Mutating a minibinder against a YkgJ family protein

The target is a YkgJ family cysteine cluster protein from Planctomycetota.

Target sequence: MENHNSEKKQTVSREQLFSELKELYRLFEQDLSLINPCCNKCGSCCNFGKYDHVLYASSIEVDYLTHHVKVPDFDISEDVCPFLKNNKCDVRDYRMLSCRTFYCDEKHKEETQLLHEKYHRLIKALYNKYHLDWKYSPFLSQLK

Starting binder sequence: NGRIRIRIPKKEDDLEEMRRIYKVVKKEVDKAAKELGYKAYPLFYFVDSDGYLVMQFRLRRIPQ

Predicted structure:
């Protein structure tokens, strides 16, 4: 009996956190649309090794994604996002902030950097609000 | 082709100081890359949860 109420409160708090994160993603997409950066739709940025970068994400972003999507089996040494299918990202509304900011549009890099900073800090503020320990580290390592 | 990744301990979580450091680093990366026949494309910079300012640049050979 006692654990039932505790589990319900924890579930509601987690759902509130995810609801706030979803709203931050929605607001981000609105601001991003005003910049209107170009995307080549080639999937290259999801092959981290070939694109020459390490993708970072906050822990609540990874938790949000994995709450909604099953993680396929993958080999971390391949350095490829496990959700890359047919040169496209196989996840839709669950992408992390780093995936949404479009690394291939050099014309708008300064604007997208500022937008990334804004929402990065808003996501970090959720950790304070929900009394969570801040974690921002490589994405693929967090999926293991 | 390649990548440059610079990680330095942050002094403080100060956005203006991060931007100042980034501007200096980017200028030097661009200069060095050009001398070697490359263009440097910046990725996002940020402070990771270990307390390092991370700055990354993709290098691409300039066609002749």
């Amino acid at each position: 009996m006692e654990n039932h109420n505790s589990e319900k409160k924890q579930t509601v708090s987690r759902e509130q956190l995810f609801s706030e994160l979803k709203e931050l993603y929605r607001l981000f997409e609105q601001d991003l649309s005003l910049i209107n950066p170009c995307c080549n739709k080639c999937g290259s940025c999801c092959n981290f090794g070939k694109y020459d970068h390490v993708l970072y994400a906050s822990s609540i972003e990874v938790d949000y994604l994995t709450h909604h999507v099953k993680v396929p089996d993958f080999d971390i040494s391949e350095d490829v996002c496990p959700f890359l299918k047919n040169n496209k990202c196989d996840v839709r509304d669950y992408r992390m902030l780093s995936c949404r900011t479009f690394y291939c549009d050099e014309k708008h890099k300064e604007e997208t950097q500022l937008l990334h900073e804004k929402y990065h800090r808003l996501i970090k503020a959720l950790y304070n609000k929900y009394h969570l320990d801040w974690k921002y580290s490589p994405f693929l390592s967090q999926l293991k | 082709n390649g990548r440059i990744r610079i990680r330095i301990p942050k002094k403080e979580d100060d956005l203006e100081e991060m931007r100042r450091i980034y501007k200096v680093v980017k200028k030097e990366v661009d200069k060095a890359a050009k001398e070697l026949g490359y263009k440097a494309y910046p990725l996002f910079y940020f402070v990771d949860s270990d307390g390092y300012l991370v700055m990354q640049f993709r290098l691409r050979r300039i066609p002749q």

All structures and outcomes below are computational predictions, judged at the binding interface, rather than measurements.

1. With F44Y, would the binder be predicted to hold the target more firmly? No, about as firmly as before. The binder's loop residue Phe44 rests against target Thr101, Thr112, Gln113 and His116. Tyrosine keeps these contacts, reaches target Lys109, and hydrogen-bonds to Thr112 and the Thr101 backbone. The new bonds may only repay the cost of taking a hydroxyl out of water. The starting design remains the reference, the best so far.

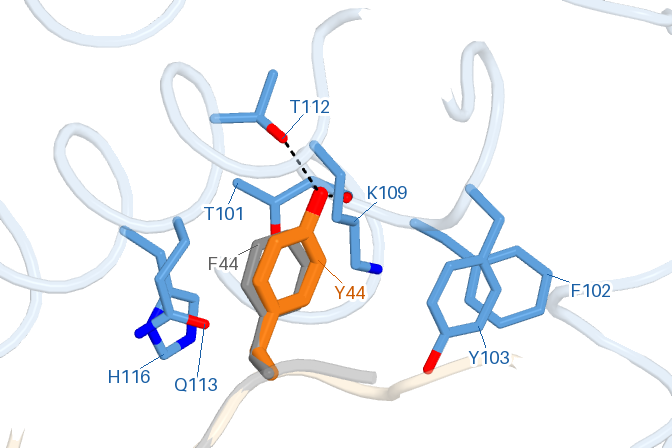
F44Y, with the old side chain gray, the new one orange, and target residues including Thr101, Thr112, Gln113 and His116 blue. The close-ups each come from a single predicted structure, whose polar contacts are dashed; some don't hold up in repeat predictions, and the text doesn't count them.

2. Does R19K/Y41N/S49D weaken or strengthen the predicted grip? It weakens it greatly. In the reference, the binder's helix residue Arg19 forms a salt bridge with target Glu117, strand residue Tyr41 meets target Glu106, and loop residue Ser49 lies along target Trp134, Lys135 and Tyr136. The variant cannot be placed reliably on the target, and no single mutation can be blamed.

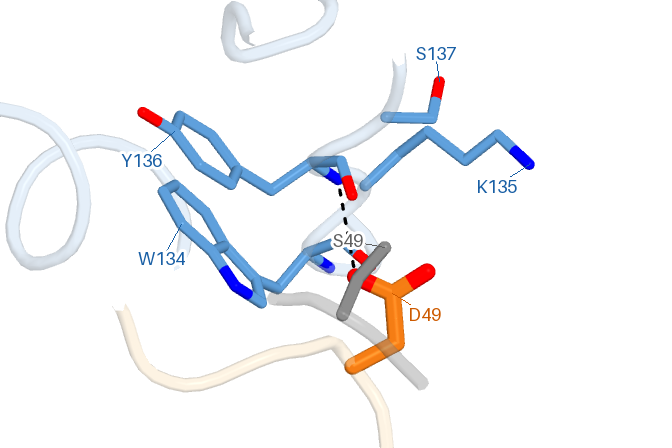
S49D beside target Trp134, Lys135 and Tyr136.

3. Does K10M lose or gain predicted affinity relative to the reference? It gains affinity and becomes the reference. Neither lysine nor methionine at this loop position makes lasting contact with the target, and binder Tyr45 loses its hydrogen bond to target Glu117. The contacts do not explain the gain.

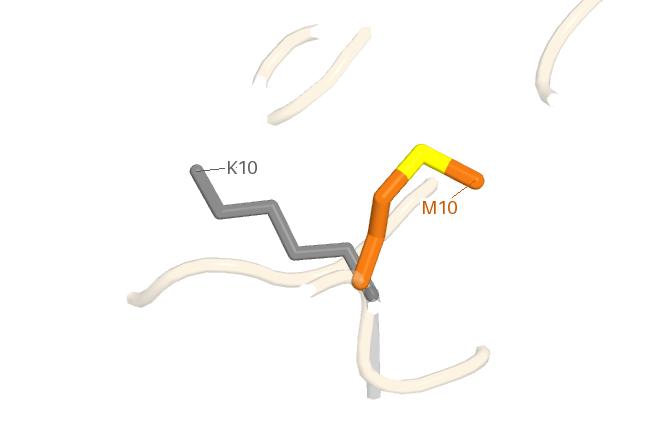
K10M, with no target residue near enough to draw.

4. Would P42L give a firmer modelled hold? No, a less firm one. The binder's strand residue Pro42 only grazes target Glu106 and Lys109, whereas leucine settles against Lys109 and Gln113. Elsewhere, binder Asp13, Leu15 and Arg19 gain contacts, but Arg19 loses its salt bridge to target Glu117, and binder Phe44 leaves target Thr101 and Thr112. Accommodating leucine may cost more than its packing returns.

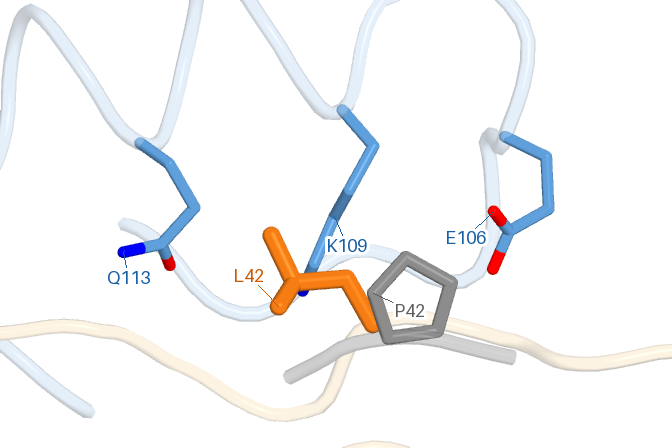
P42L beside target Glu106, Lys109 and Gln113.

5. Is the computed grip weaker or stronger with N1Y? It is much weaker. Asn1, at the binder's amino terminus, only brushes target Asp52, and the tyrosine variant has no dependable bound arrangement. A bulky ring may be hard to fit here, but so faint an original contact explains little.

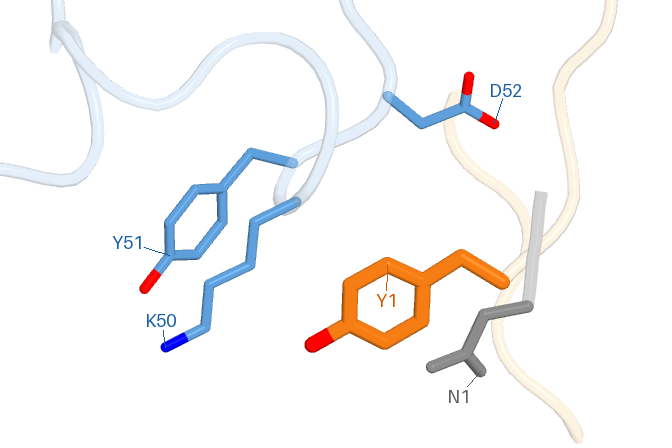
N1Y near target Lys50, Tyr51 and Asp52.

6. Is D13T expected to lose or gain affinity? Neither, so the reference stands. The binder's loop residue Asp13 forms salt bridges with target Arg121 and Lys124. Threonine makes no persistent contact, and binder Phe44 also loses touch with target His116. The bridges appear dispensable, perhaps because water competes well for these charges.

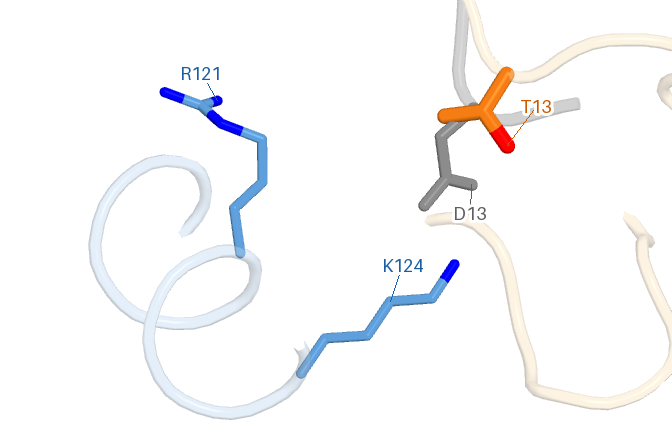
D13T near target Arg121 and Lys124.

7. Would the binder be expected to hold on more firmly with Q56L? No, far less firmly. Gln56, on the binder's fourth strand, hydrogen-bonds to the backbone of target Val54. Leucine's side chain cannot make that bond, and no convincing complex emerges. Since this mutation comes alone, it suggests that the polar contact helps position the binder.

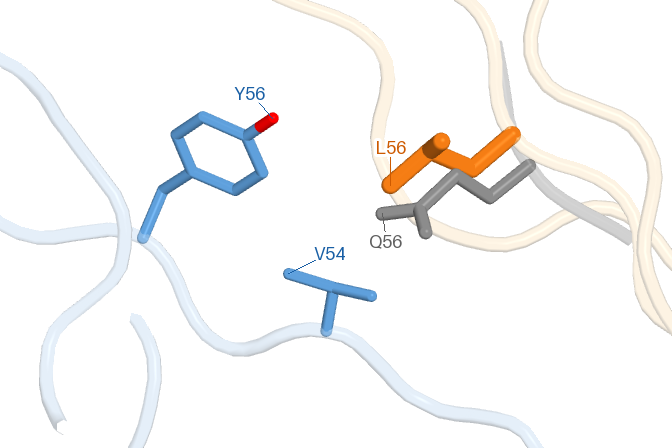
Q56L beside target Val54 and Tyr56.

8. Does R5K loosen or tighten the modelled grip? It loosens it. In the reference, Arg5 on the binder's first strand makes only glancing contact with target Val54 and Tyr56. Lysine keeps the charge but skims Tyr56 alone, while binder Met18 loses its packing against target Glu117. Charge alone seems not to be what matters here, though these small changes leave the cause uncertain.

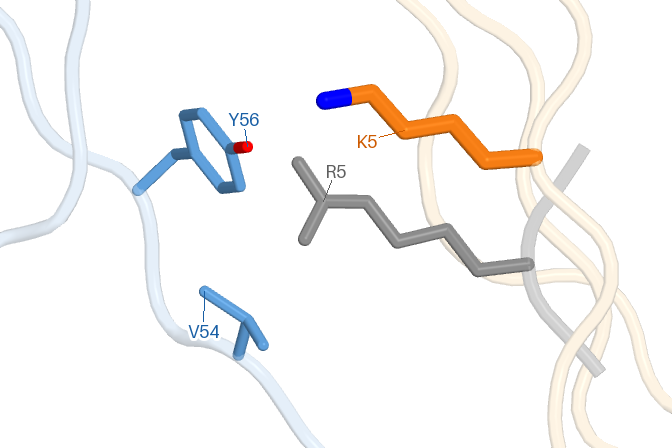
R5K near target Val54 and Tyr56.

9. Does predicted affinity fall or rise with P42M/V47F/S49L? It falls sharply. The binder's strand residues Pro42 and Val47 hardly reach the target, but Ser49 nestles against target Trp134, Lys135 and Tyr136, bonding to the Tyr136 backbone through both its own backbone and its hydroxyl. The variant has no reliable placement. Losing the hydroxyl or adding bulk could be responsible, but the effects cannot be separated.

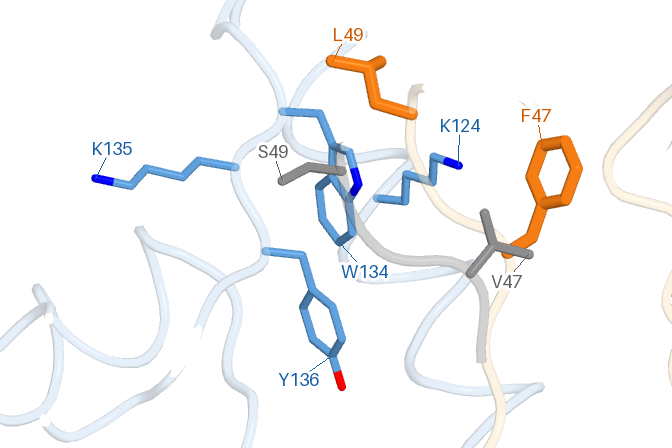
S49L and V47F with target Lys124, Trp134, Lys135 and Tyr136.

10. Would N1Q/E28I/F44P make the predicted hold firmer? No, far less firm, with no trustworthy bound structure. Binder Asn1 is peripheral, and helix residue Glu28 has no stable target contact, whereas Phe44 sits among target Thr101, Lys109, Thr112, Gln113 and His116. Proline removes the aromatic ring and constrains the loop backbone, making it a plausible but unproven cause.

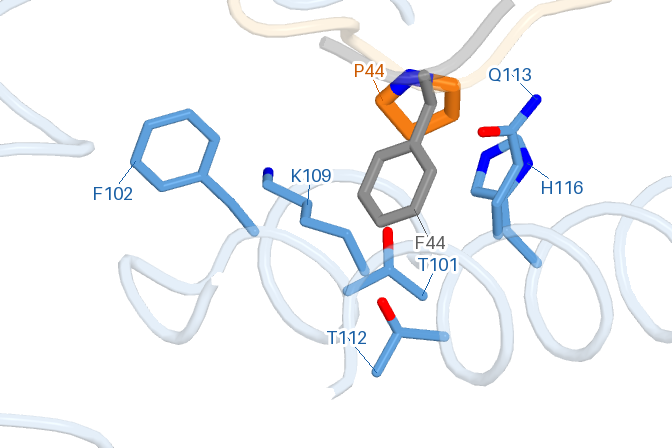
F44P among target Thr101, Lys109, Thr112, Gln113 and His116.

11. Does G2N/R19H/R60Y weaken or strengthen the computed grip? It weakens it severely, leaving the binder's position unresolved. In the reference, binder Gly2 just reaches target Asp52, while binder Arg19 and fourth-strand Arg60 form salt bridges with target Glu117 and Asp52, respectively. Tyrosine is neutral and histidine mostly so; the loss of charge pairing may contribute, as may replacing flexible glycine.

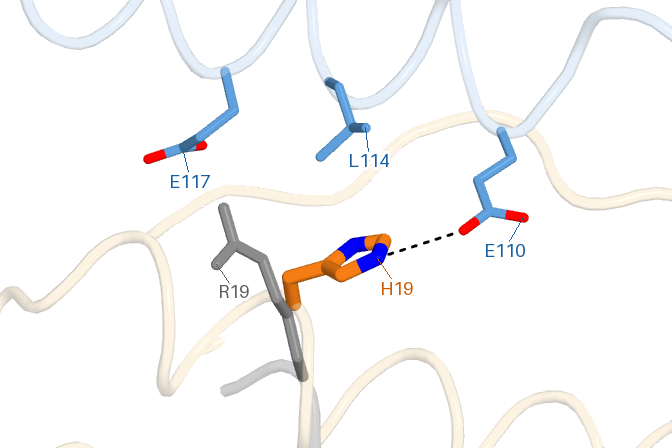
R19H near target Glu110, Leu114 and Glu117.

12. Does the F44L variant lose or gain modelled affinity? It gains, and F44L joins K10M in the reference. Leucine keeps phenylalanine's contacts with target Gln113 and His116 but gives up Thr101, Lys109 and Thr112. Binder Gln56 now also presses against target Val54, while binder Asp13 loses its bridge to target Arg121. A smaller hydrophobic side chain may let the neighbouring strands seat better, even though it touches less itself.

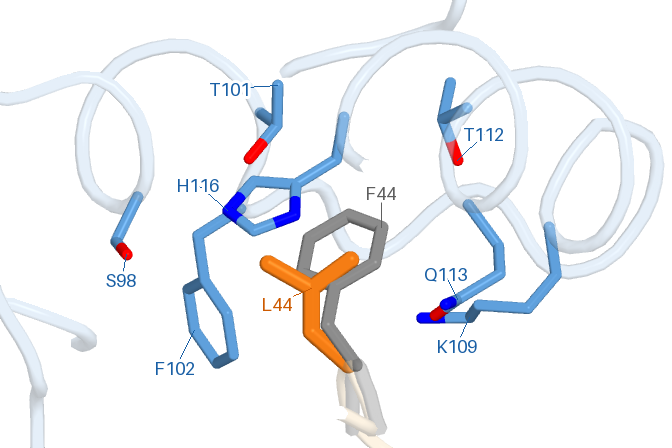
F44L among target Thr101, Lys109, Thr112, Gln113 and His116.

13. With R19M/Y45T/S49D, would the modelled binder hold on more firmly? No, much less firmly. Binder Met19 trades the salt bridge with target Glu117 for packing against Glu110 and Leu114. In the binder's loops, Thr45 keeps the backbone bond to target Gln113 but loses tyrosine's packing, and Asp49 bonds to target Trp134 while abandoning Lys135 and Tyr136. The binder shifts, gaining contacts through Asp13 and Leu15 but losing others, including Arg5's hydrogen bond to target Tyr56. The lost backbone pairing with Tyr136 may matter, although no mutation is isolated.

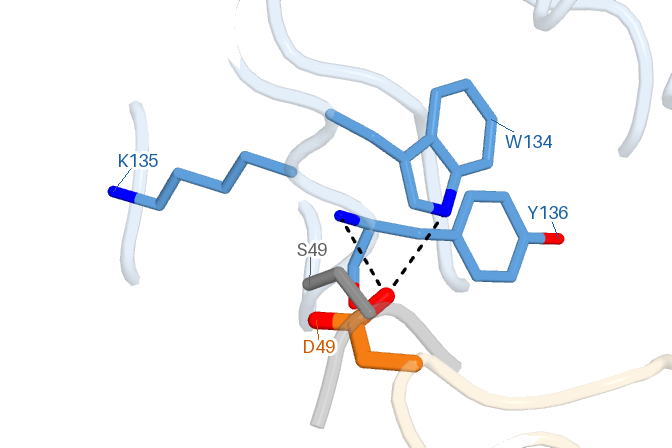
S49D with target Trp134, Lys135 and Tyr136.

14. Is G2P predicted to weaken or strengthen the grip? Neither; it is essentially unchanged, and the reference keeps glycine. Proline in the binder's first strand gives up a marginal contact with target Asp52, and binder Leu43 comes away from target Phe102. Neither contact appears to contribute much.

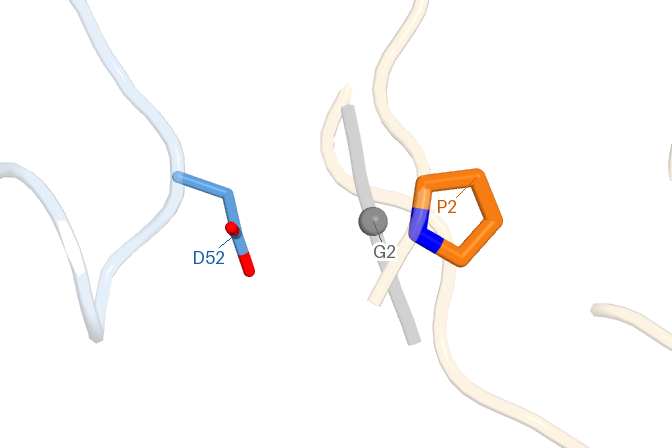
G2P near target Asp52.

15. Does I4V/R5I/M18K lose or gain predicted affinity? It gains, and all three mutations enter the reference. On the binder's first strand, position 4 remains out of steady contact, while Ile5 gives up arginine's hydrogen bond to target Tyr56 and only grazes Val54. On the binder's helix, Lys18 replaces methionine's packing against target Glu117 with a salt bridge, despite lying near the positive target Arg121. Binder Arg19 loses its own bridge to Glu117, and binder Asp13 switches from target Lys124 to Arg121, close to the like-charged Glu117. The rearranged charges may be favorable overall, but the credit belongs to the set.

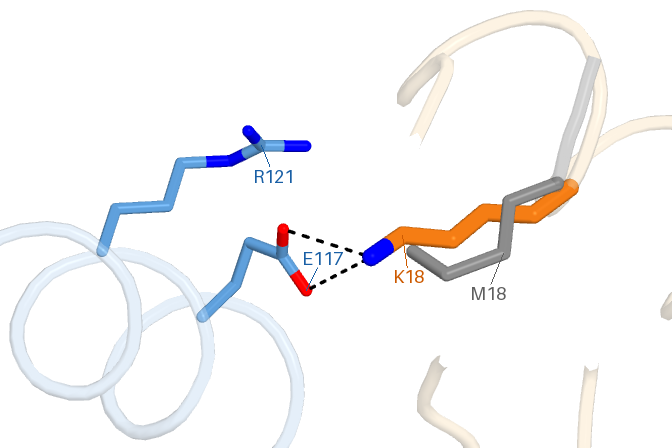
M18K beside target Glu117 and Arg121.

16. Would I62L give a firmer computed hold? No, about the same, so it is not kept. Neither side chain engages the target from this loop near the binder's carboxyl terminus, which fits the neutral result of exchanging similar hydrophobic residues.

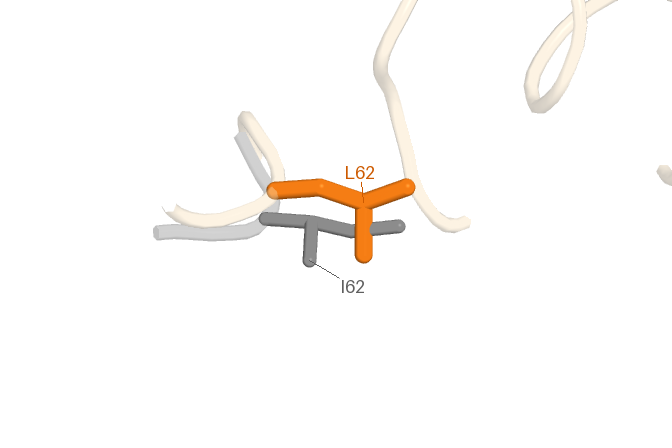
I62L, with no target residue close enough to show.

17. Does L44T/D48Y/R58W loosen or tighten the expected grip? It loosens it greatly. In the reference, binder Leu44 contacts target Thr101, Tyr103, Gln113 and His116. On the binder's strands, Asp48 leans on target Tyr56, and Arg58 lies against target Tyr51 and Asp52, hydrogen-bonding to the Tyr51 backbone. The variant yields no credible complex. Reduced hydrophobic packing, crowding by two large rings and loss of arginine's bond are all possible causes.

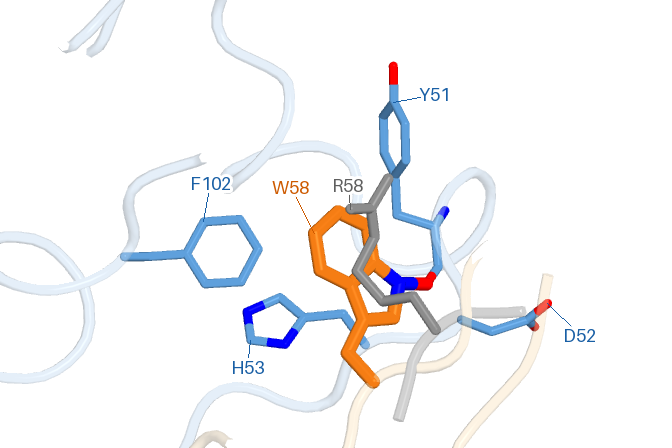
R58W near target Tyr51, Asp52, His53 and Phe102.

18. Does modelled affinity fall or rise with K39R/L44W/R58F? It falls steeply. The binder's strand residue Arg39 gains a salt bridge to target Glu106. Binder Trp44 keeps target Gln113 and His116, exchanges Thr101 and Tyr103 for Glu117 and His120, and hydrogen-bonds to Tyr136. However, binder Phe58 scarcely meets target Tyr51, and binder positions 58 and 60 both lose their bonds to its backbone. Those losses may outweigh the additions, though tryptophan's bulk could also hurt.

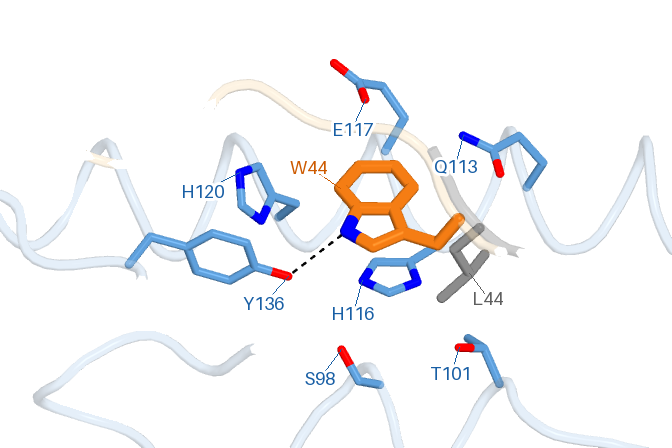
L44W among target Thr101, Gln113, His116, Glu117, His120 and Tyr136.

The best design is variant 15, which carries I4V/R5I/K10M/M18K/F44L and is predicted to bind far better than the start, with a confidently modelled interface.

Final binder sequence: NGRVIIRIPMKEDDLEEKRRIYKVVKKEVDKAAKELGYKAYPLLYFVDSDGYLVMQFRLRRIPQ

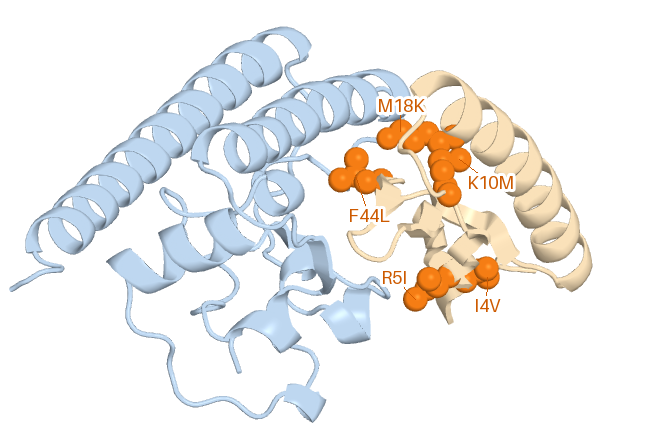
The final complex, with the target pale blue, the binder pale orange and side chains that differ from the start as orange spheres.

The predictions favor a binder that hydrogen-bonds to the target's backbone. Binder Gln56, bonded to target Val54, has the clearest support. Binder Arg58 and Arg60 supply hydrogen bonds and positive charge to the target loop from Lys50 to Asp52, and small, polar Ser49 pairs with target Tyr136, although these three are changed only in combinations.

Between these polar anchors, the predictions favor leucine over phenylalanine at binder position 44, facing target Gln113 and His116. Binder Leu43, Tyr45 and Phe46 provide the surrounding hydrophobic and aromatic packing. Every reference also offers target Glu117 a positive partner from the binder's helix, first Arg19 and later Lys18, which arrives together with Val4 and Ile5. Binder Met10 helps for no evident reason.

The predictions disfavor leucine at binder positions 42 and 56, tyrosine at 1, lysine at 5, and combinations that remove the bonds to the target's backbone. Extra contacts alone are a poor guide to predicted affinity, especially when making them displaces existing ones.